Shaping a nanobody against the UPF0102 protein Arth_2474

The starting design is a 120-residue nanobody that sits against strands, helices and loops of Arth_2474, a UPF0102 protein from Arthrobacter sp. Every structure and outcome here is a computed prediction, not a laboratory measurement.

Target: MRAKDLLGRRGEELAAGYLESQGMRIVDRNWRCSEGEIDIVALDGDSLVIAEVKTRKSLAYGHPFEAVGVAKLARLHRLASAWCRDHELRMPCRRVDVVAVLDDGAGQPRVEHLRGVG

Starting binder: DVQLVESGGGLVQPGGSLRLSCAASGDTSDIFLMGWYRQAPGKQRELVATILRKGNTRYADSVKGRFTISRDNAKNTVYLQMNSLRPEDTAVYYCNALPINDLGRRRDYWGQGTLVTVSS

Backbone model:
Amino acid sequence: MRAKDLLGRRGEELAAGYLESQGMRIVDRNWRCSEGEIDIVALDGDSLVIAEVKTRKSLAYGHPFEAVGVAKLARLHRLASAWCRDHELRMPCRRVDVVAVLDDGAGQPRVEHLRGVG
Amino acid sequence: DVQLVESGGGLVQPGGSLRLSCAASGDTSDIFLMGWYRQAPGKQRELVATILRKGNTRYADSVKGRFTISRDNAKNTVYLQMNSLRPEDTAVYYCNALPINDLGRRRDYWGQGTLVTVSS
Repeated sequence: MRAKDLLGRRGEELAAGYLESQGMRIVDRNWRCSEGEIDIVALDGDSLVIAEVKTRKSLAYGHPFEAVGVAKLARLHRLASAWCRDHELRMPCRRVDVVAVLDDGAGQPRVEHLRGVG
Repeated sequence: DVQLVESGGGLVQPGGSLRLSCAASGDTSDIFLMGWYRQAPGKQRELVATILRKGNTRYADSVKGRFTISRDNAKNTVYLQMNSLRPEDTAVYYCNALPINDLGRRRDYWGQGTLVTVSS
């Protein structure tokens, strides 16, 4: 297993834990369909949240929301609809969040959470 | 409201097995997710396993391969088969249910817990 794959899996685990600590309920992870993949599906009150996880070793790559372009955001919203259809749910309030996990391997990882990037 | 009643806890030797059950009653038509959490003395409550209405499961790393969650949607009951039990599995196990409805109102429901003790 490559080192970046292990970093990504650890990052998603840390992101899920962080979101739970903020009062959100994780209801699915790594959900896939023909249109793509959702890293984390969560509930925040009445809102369905699609959380995109970005794991980095440093802040050199810029702000987390800058790594999620318009086409990716549109796809994530389509994936949210597909997830809801697959589970026979109607969730009118939906949002995309980004969770940036900074893990340089030396200390405690830092988690930054951007609510509602699109 | 939803009421959750756990059963099946007890004392078991290391390497043994137990099967927990949790029956949901009341307004159960919208239960989307059911699961098990546990809390050992002096520790935070932690996820053990969850199962969606469609059968998708999620397990804590510490129990993968040893525990199996299942649910019977017709009976609104969730089960946790615990095999190869270890002293570290000693905890109060709580049943959890999350309903989702079209109005978007959701809250977690919790049982009162059932004690599992793994000891020689």

Numbering runs sequentially along each chain and follows no antibody scheme. In the binder's first binding loop, CDR1, Phe32 and Leu33 cover a largely nonpolar patch formed by target Val27, Trp83, His87 and Leu89. In CDR2, Arg53 and Lys54 meet the end of a target helix, while Arg58 pairs with target Glu20. CDR3 gathers Asn96, Leu98 and Asp108 around target Arg25, rests Ile100 on target Leu43 and Leu89, and extends Asp102 to target Arg90. Each step is compared with the best design so far, called the working design.

The first step is Gly104His, at a CDR3 glycine that only grazes target Asp46. Gly104His probably leaves the binder holding the target less tightly in the model, and it is set aside. No reliable pose emerges, so there are no new contacts to read. The loop may need glycine's flexibility or lack room for a ring.

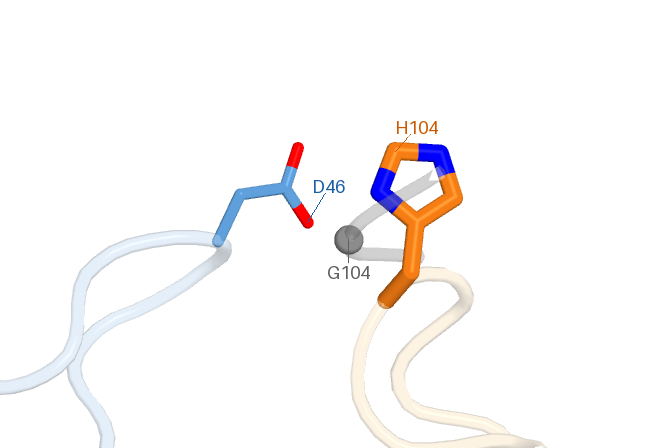
Gly104His near target Asp46, with the old residue in gray, the new one in orange and the target's residues in blue. Throughout, dashed lines are the polar contacts of just the one model drawn; only those that persist from model to model count as bonds in the text.

Lys54Phe replaces a CDR2 lysine that forms a salt bridge with target Asp86, hydrogen bonds to its backbone and leans on target His87. What happens to predicted binding is that it drops steeply, so lysine stays. The variant cannot be placed with confidence. A phenyl ring has neither a charge nor a hydrogen bond donor, which likely makes it a poor partner for this acidic helix end.

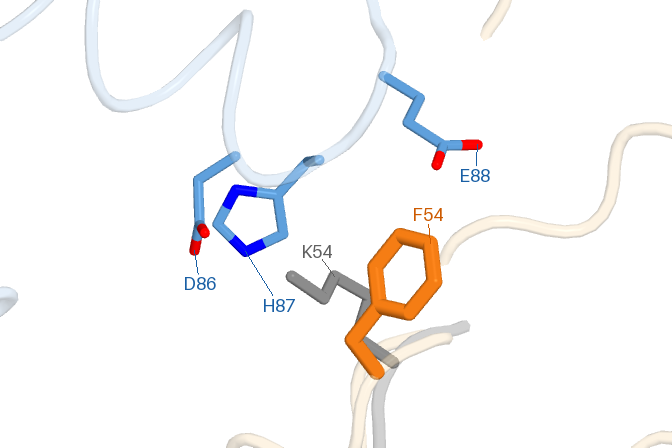
Lys54Phe with target Asp86, His87 and Glu88.

Asn96Trp changes a residue at the base of CDR3 that hydrogen bonds to target Arg25. The computed binding outlook is likely negative, and the substitution is dropped. No dependable arrangement is found. Tryptophan lacks the oxygen that accepts a hydrogen bond from arginine, and its bulk may also crowd the site.

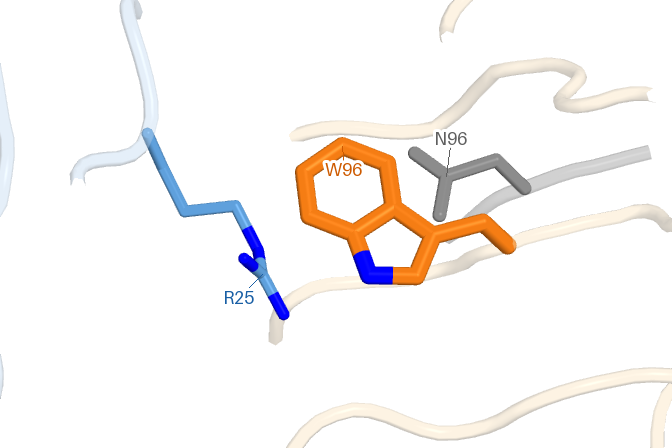
Asn96Trp with target Arg25.

Asp102Met replaces the CDR3 aspartate that lies against target Arg90 in a salt bridge. The variant's predicted affinity comes out far behind that of the working design, which stands. Its pose is uncertain. Losing the charge pair may contribute, as may a change in loop shape, since aspartate often supports turns.

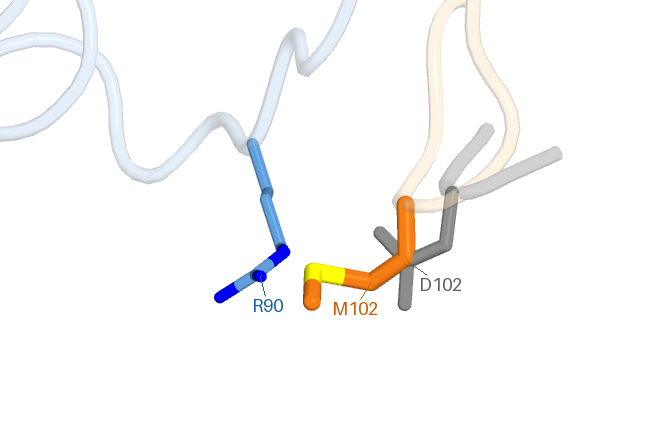
Asp102Met with target Arg90.

Phe32Leu puts a smaller side chain where the CDR1 ring touches target Trp83, His87 and Leu89. With Phe32Leu, the modelled complex seems more tightly bound, and the variant becomes the working design. Leucine keeps the last two contacts but not the tryptophan. Binder Asn56 gains a hydrogen bond to target Asp28, and binder Arg105 a salt bridge to target Asp46. Meanwhile binder Lys54 loses its hydrogen bond, and binder Asp102 leaves target Arg90. The benefit may come from this wider resettling rather than from leucine's own packing.

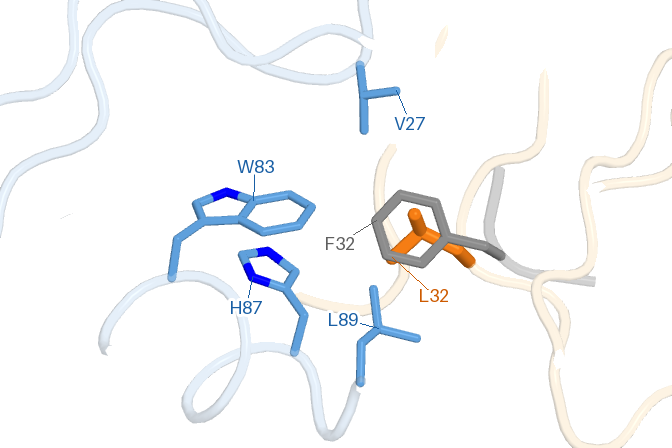
Phe32Leu with target Val27, Trp83, His87 and Leu89.

Leu52Ile moves the branch point of a CDR2 side chain that rests on target Val27, Asp28 and His87. By the prediction, this probably leaves the binder gripping more tightly, and it is carried forward. Isoleucine retains those neighbours and adds target Trp83. Binder Leu32 now reaches target Val27, and binder Asp102 pairs with target Arg90 again. Since the two isomers are similarly nonpolar, shape is the likely cause.

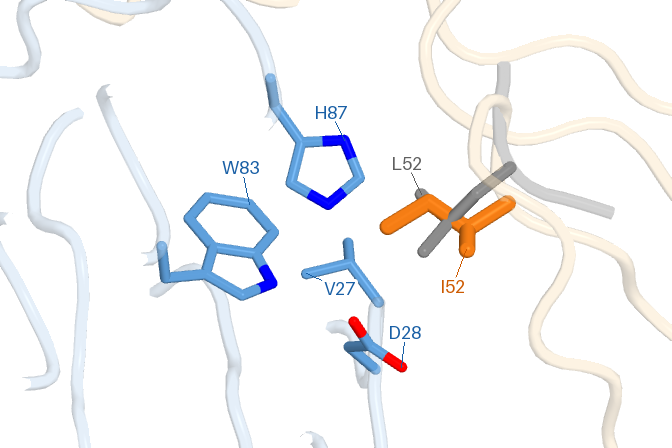
Leu52Ile with target Val27, Asp28, Trp83 and His87.

Arg106Met removes the charge from a CDR3 residue lying against target Leu43. Predicted binding goes down, and the working design keeps arginine. Methionine touches target Leu43 and Asp46, and its backbone hydrogen bonds to the latter. However, binder Leu32 loses target Val27 and His87, and binder Ile52 loses target Trp83. In this setting, the distant losses appear to outweigh the local gain.

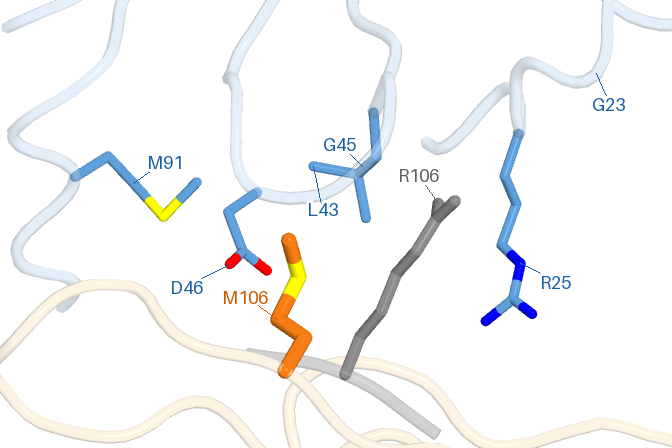
Arg106Met with target Arg25, Leu43, Gly45, Asp46 and Met91.

Leu32Phe restores the original ring where leucine now contacts target Val27, His87 and Leu89. The computed outlook for binding is likely positive, and the change is kept, leaving Leu52Ile as the only difference from the start. Phenylalanine holds the same partners and adds target Trp83. Binder Arg53 gains a hydrogen bond to the backbone of target Glu88, binder Lys54 a salt bridge to target Asp86, and binder Gly104 a backbone-to-backbone bond with target Arg90, although binder Leu33 and Ile52 give up some packing. The reversal suggests that the preferred side chain at binder position 32 depends on position 52, which shares its patch.

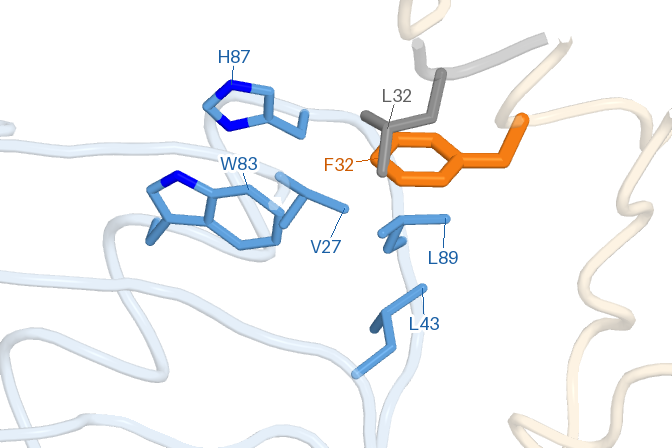
Leu32Phe with target Val27, Leu43, Trp83, His87 and Leu89.

Arg53Asn shortens the CDR2 side chain that hydrogen bonds to the backbone of target His87 and Glu88. Set against the working design, its expected affinity falls far behind, so arginine remains. Asparagine makes no lasting contact, and binder Gly104 loses its bond to target Arg90. An amide can donate hydrogen bonds, but this one is probably too short to deliver them.

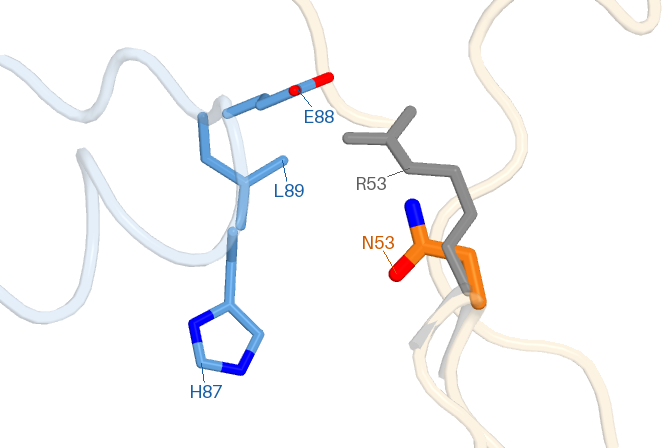
Arg53Asn with target His87, Glu88 and Leu89.

Leu33Ile alters a CDR1 residue that just brushes target Arg25 and Val27. With it, the modelled complex seems much more loosely bound, and leucine is retained. Isoleucine actually sits more fully against both target residues, so the contacts do not explain the result.

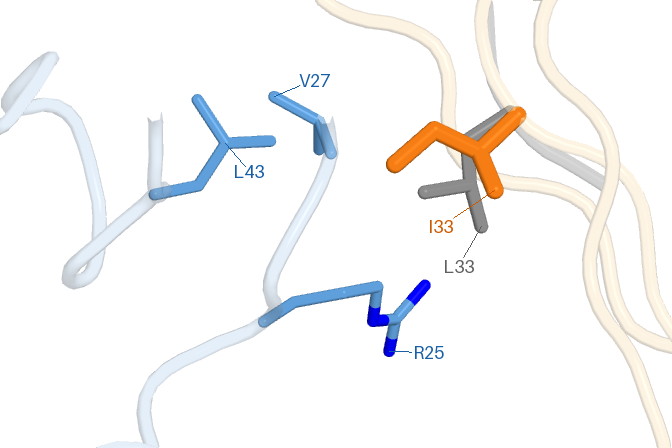
Leu33Ile with target Arg25, Val27 and Leu43.

Arg58Leu replaces a CDR2 arginine that pairs with target Glu20 but also lies near the like charge of target Arg29. It probably leaves the binder far less tightly attached in the prediction, and it is discarded. Leucine settles on target Ile26 and Arg29, and some packing appears elsewhere. Yet the salt bridge is gone, as are the hydrogen bonds from binder Arg53 to target Glu88 and from binder Gly104 to target Arg90. These polar links seem to be worth more than the added packing and relief from repulsion.

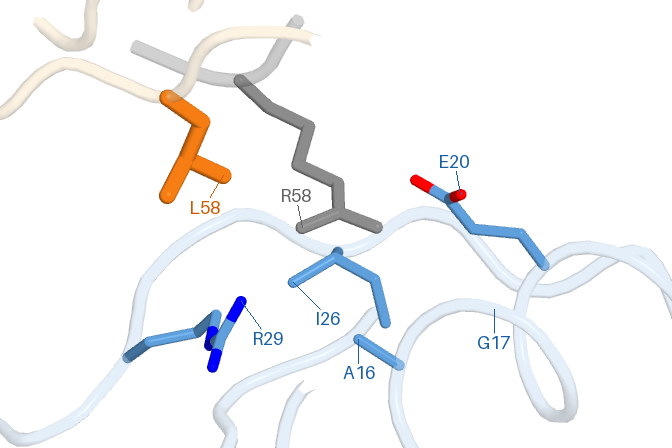
Arg58Leu with target Glu20, Ile26 and Arg29.

Asp102Pro places a rigid residue in CDR3, where aspartate by now has only glancing contact with target Arg90. What happens to computed binding is that it declines, so aspartate stays. Proline meets target Met91. Binder Arg53 trades its hydrogen bonds to the target backbone for a salt bridge with target Glu88, and binder Phe32 leaves target Val27. Like the methionine result, this could mean that aspartate helps set the loop's shape.

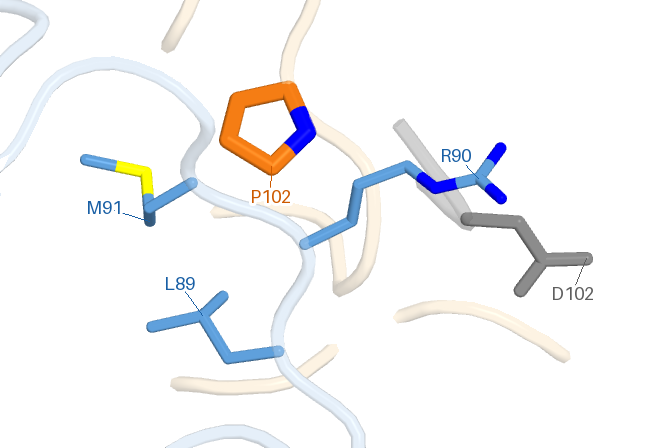
Asp102Pro with target Leu89, Arg90 and Met91, the old binder laid onto the new pose.

Arg53Met puts a long nonpolar chain in place of the arginine bonded to the backbone of target His87 and Glu88. The predicted binding outlook is strongly negative, and the working design is unchanged. No trustworthy pose results. Taken with the asparagine variant, this suggests that the position needs both reach and hydrogen bond donors.

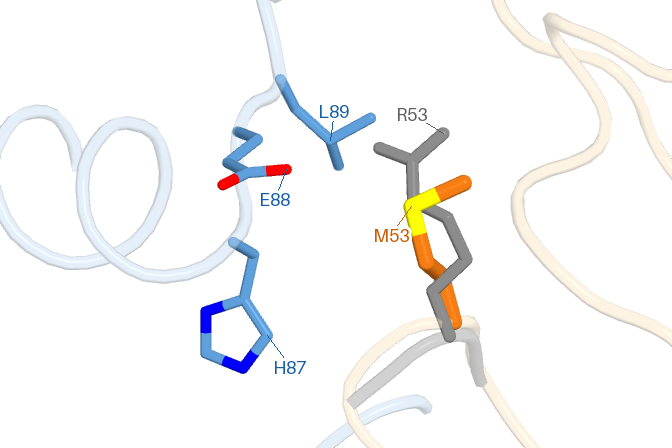
Arg53Met laid onto the earlier design's pose, with target His87, Glu88 and Leu89.

Ile100Trp enlarges a CDR3 side chain nestled against target Leu89 and Met91. The variant's modelled affinity comes out behind the working design's, and isoleucine is kept. Tryptophan adds target Leu43 and Asp46 to those contacts, but hydrogen bonds are lost at binder Arg53, Gly104 and Arg106. The large ring may nudge the surrounding loops out of position.

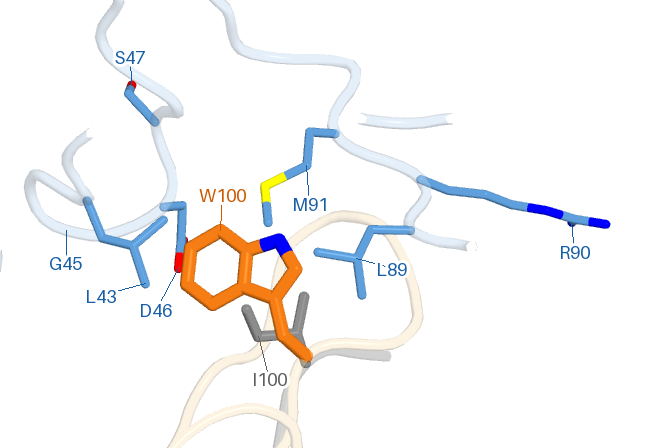
Ile100Trp with target Leu43, Asp46, Leu89 and Met91.

Asp108Glu lengthens the CDR3 acid that forms a salt bridge with target Arg25. With Asp108Glu, the predicted complex seems more loosely bound, and the change is not adopted. The bridge survives and binder Asp102 gains contact with target Arg90, but binder Gly104 loses its backbone bond to that residue. Accommodating the extra methylene group plausibly shifts the loop.

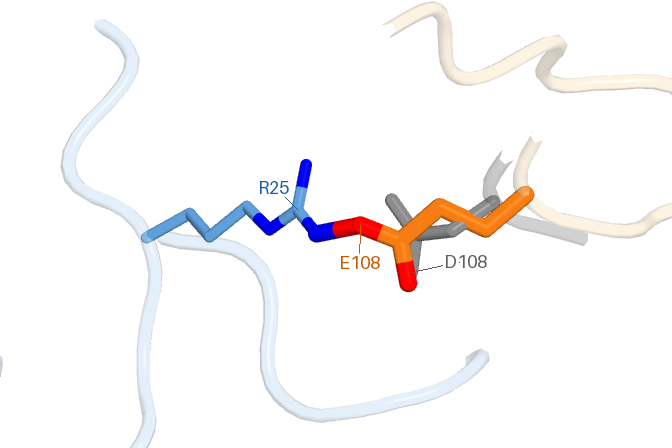
Asp108Glu with target Arg25.

Asp108Gly removes that same partner of target Arg25 altogether. In the model, this probably leaves the binder holding on far less tightly, so aspartate again remains. The complex has no well-defined pose. The two substitutions together imply that the charge matters most, with side-chain length refining the fit.

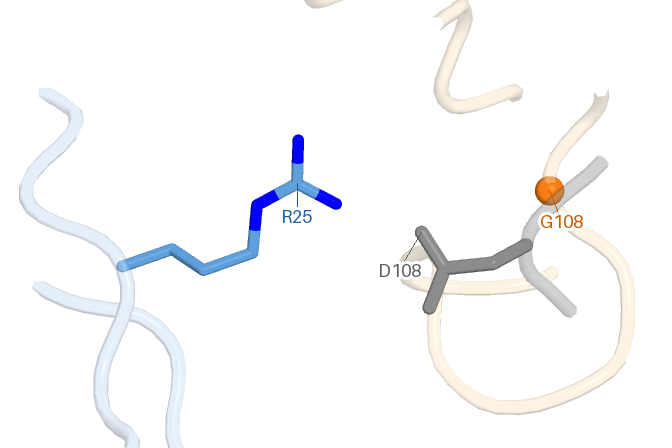
Asp108Gly with target Arg25.

Arg106Met is now made with Phe32 in the binder. Here the arginine touches target Gly45 and hydrogen bonds to its backbone, bonds through its own backbone to target Asp46, and sits near the positive target Arg25. Predicted binding goes up, and the substitution joins the working design. Methionine keeps the bond to target Asp46 and fits against target Leu43, Gly45, Asp46 and Met91, while binder Leu98 gains contact with target Arg25. It likely relieves repulsion and covers nonpolar surface, this time without costing contacts elsewhere. The same substitution can thus have opposite effects in different backgrounds.

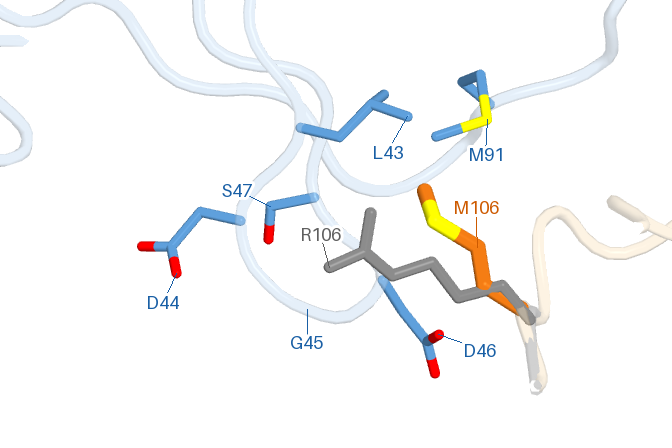
Arg106Met with target Leu43, Gly45, Asp46 and Met91.

Leu98Val trims the CDR3 leucine resting on target Arg25. The computed binding outlook is likely neutral, and the working design keeps leucine. Valine scarcely reaches the arginine, and binder Met106 loses some packing. Binder Leu33 moves against target Arg25, perhaps making up the difference.

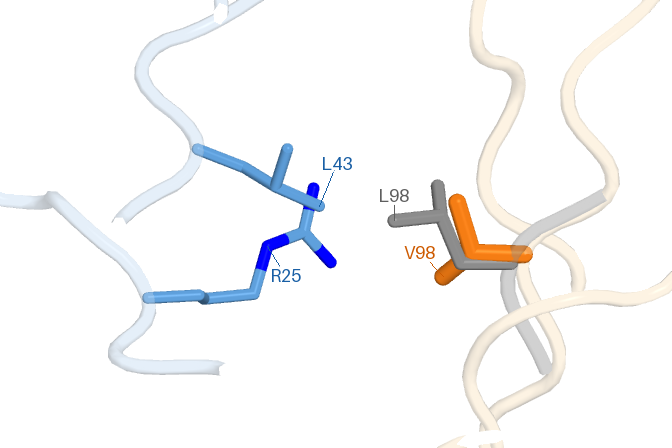
Leu98Val with target Arg25 and Leu43.

The best design overall is Leu52Ile/Arg106Met. Its interface is modelled with confidence, and it is predicted to bind far better than the starting nanobody.

Final binder: DVQLVESGGGLVQPGGSLRLSCAASGDTSDIFLMGWYRQAPGKQRELVATIIRKGNTRYADSVKGRFTISRDNAKNTVYLQMNSLRPEDTAVYYCNALPINDLGRMRDYWGQGTLVTVSS

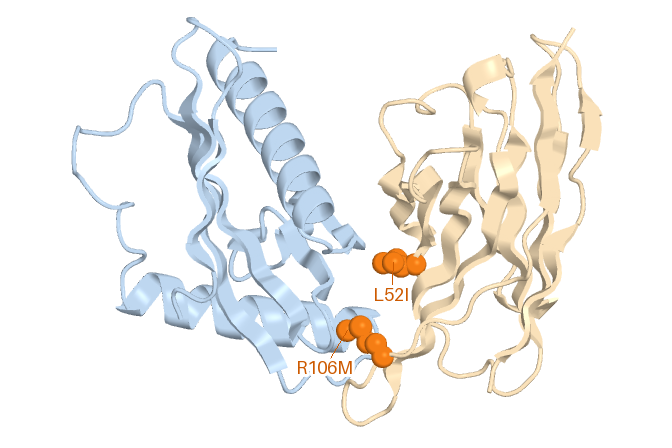
The whole final complex, with the target in pale blue, the binder in pale orange and the side chains from Leu52Ile/Arg106Met as orange spheres.

For this target, the predictions favor closely fitted nonpolar packing framed by polar links. On the binder, that means Phe32 together with Ile52 over the patch around target Val27, a compact Ile100 against target Leu89 and Met91, and, given that Phe32 background, a flexible, uncharged Met106 beside target Leu43. The target helix end, from Asp86 to the adjoining Glu88, calls for long, positive hydrogen bond donors at binder positions 53 and 54. Target Glu20 is best met by binder Arg58, and target Arg25 by a small hydrogen bond acceptor at binder position 96 and a short acid at 108.

The predictions also favor keeping binder Leu33, Asp102 and Gly104, while position 98 tolerates valine. They argue against exchanging the polar anchors for hydrophobic residues, putting rings at binder positions 96, 100 or 104, and gaining local packing at the expense of hydrogen bonds to the target's backbone.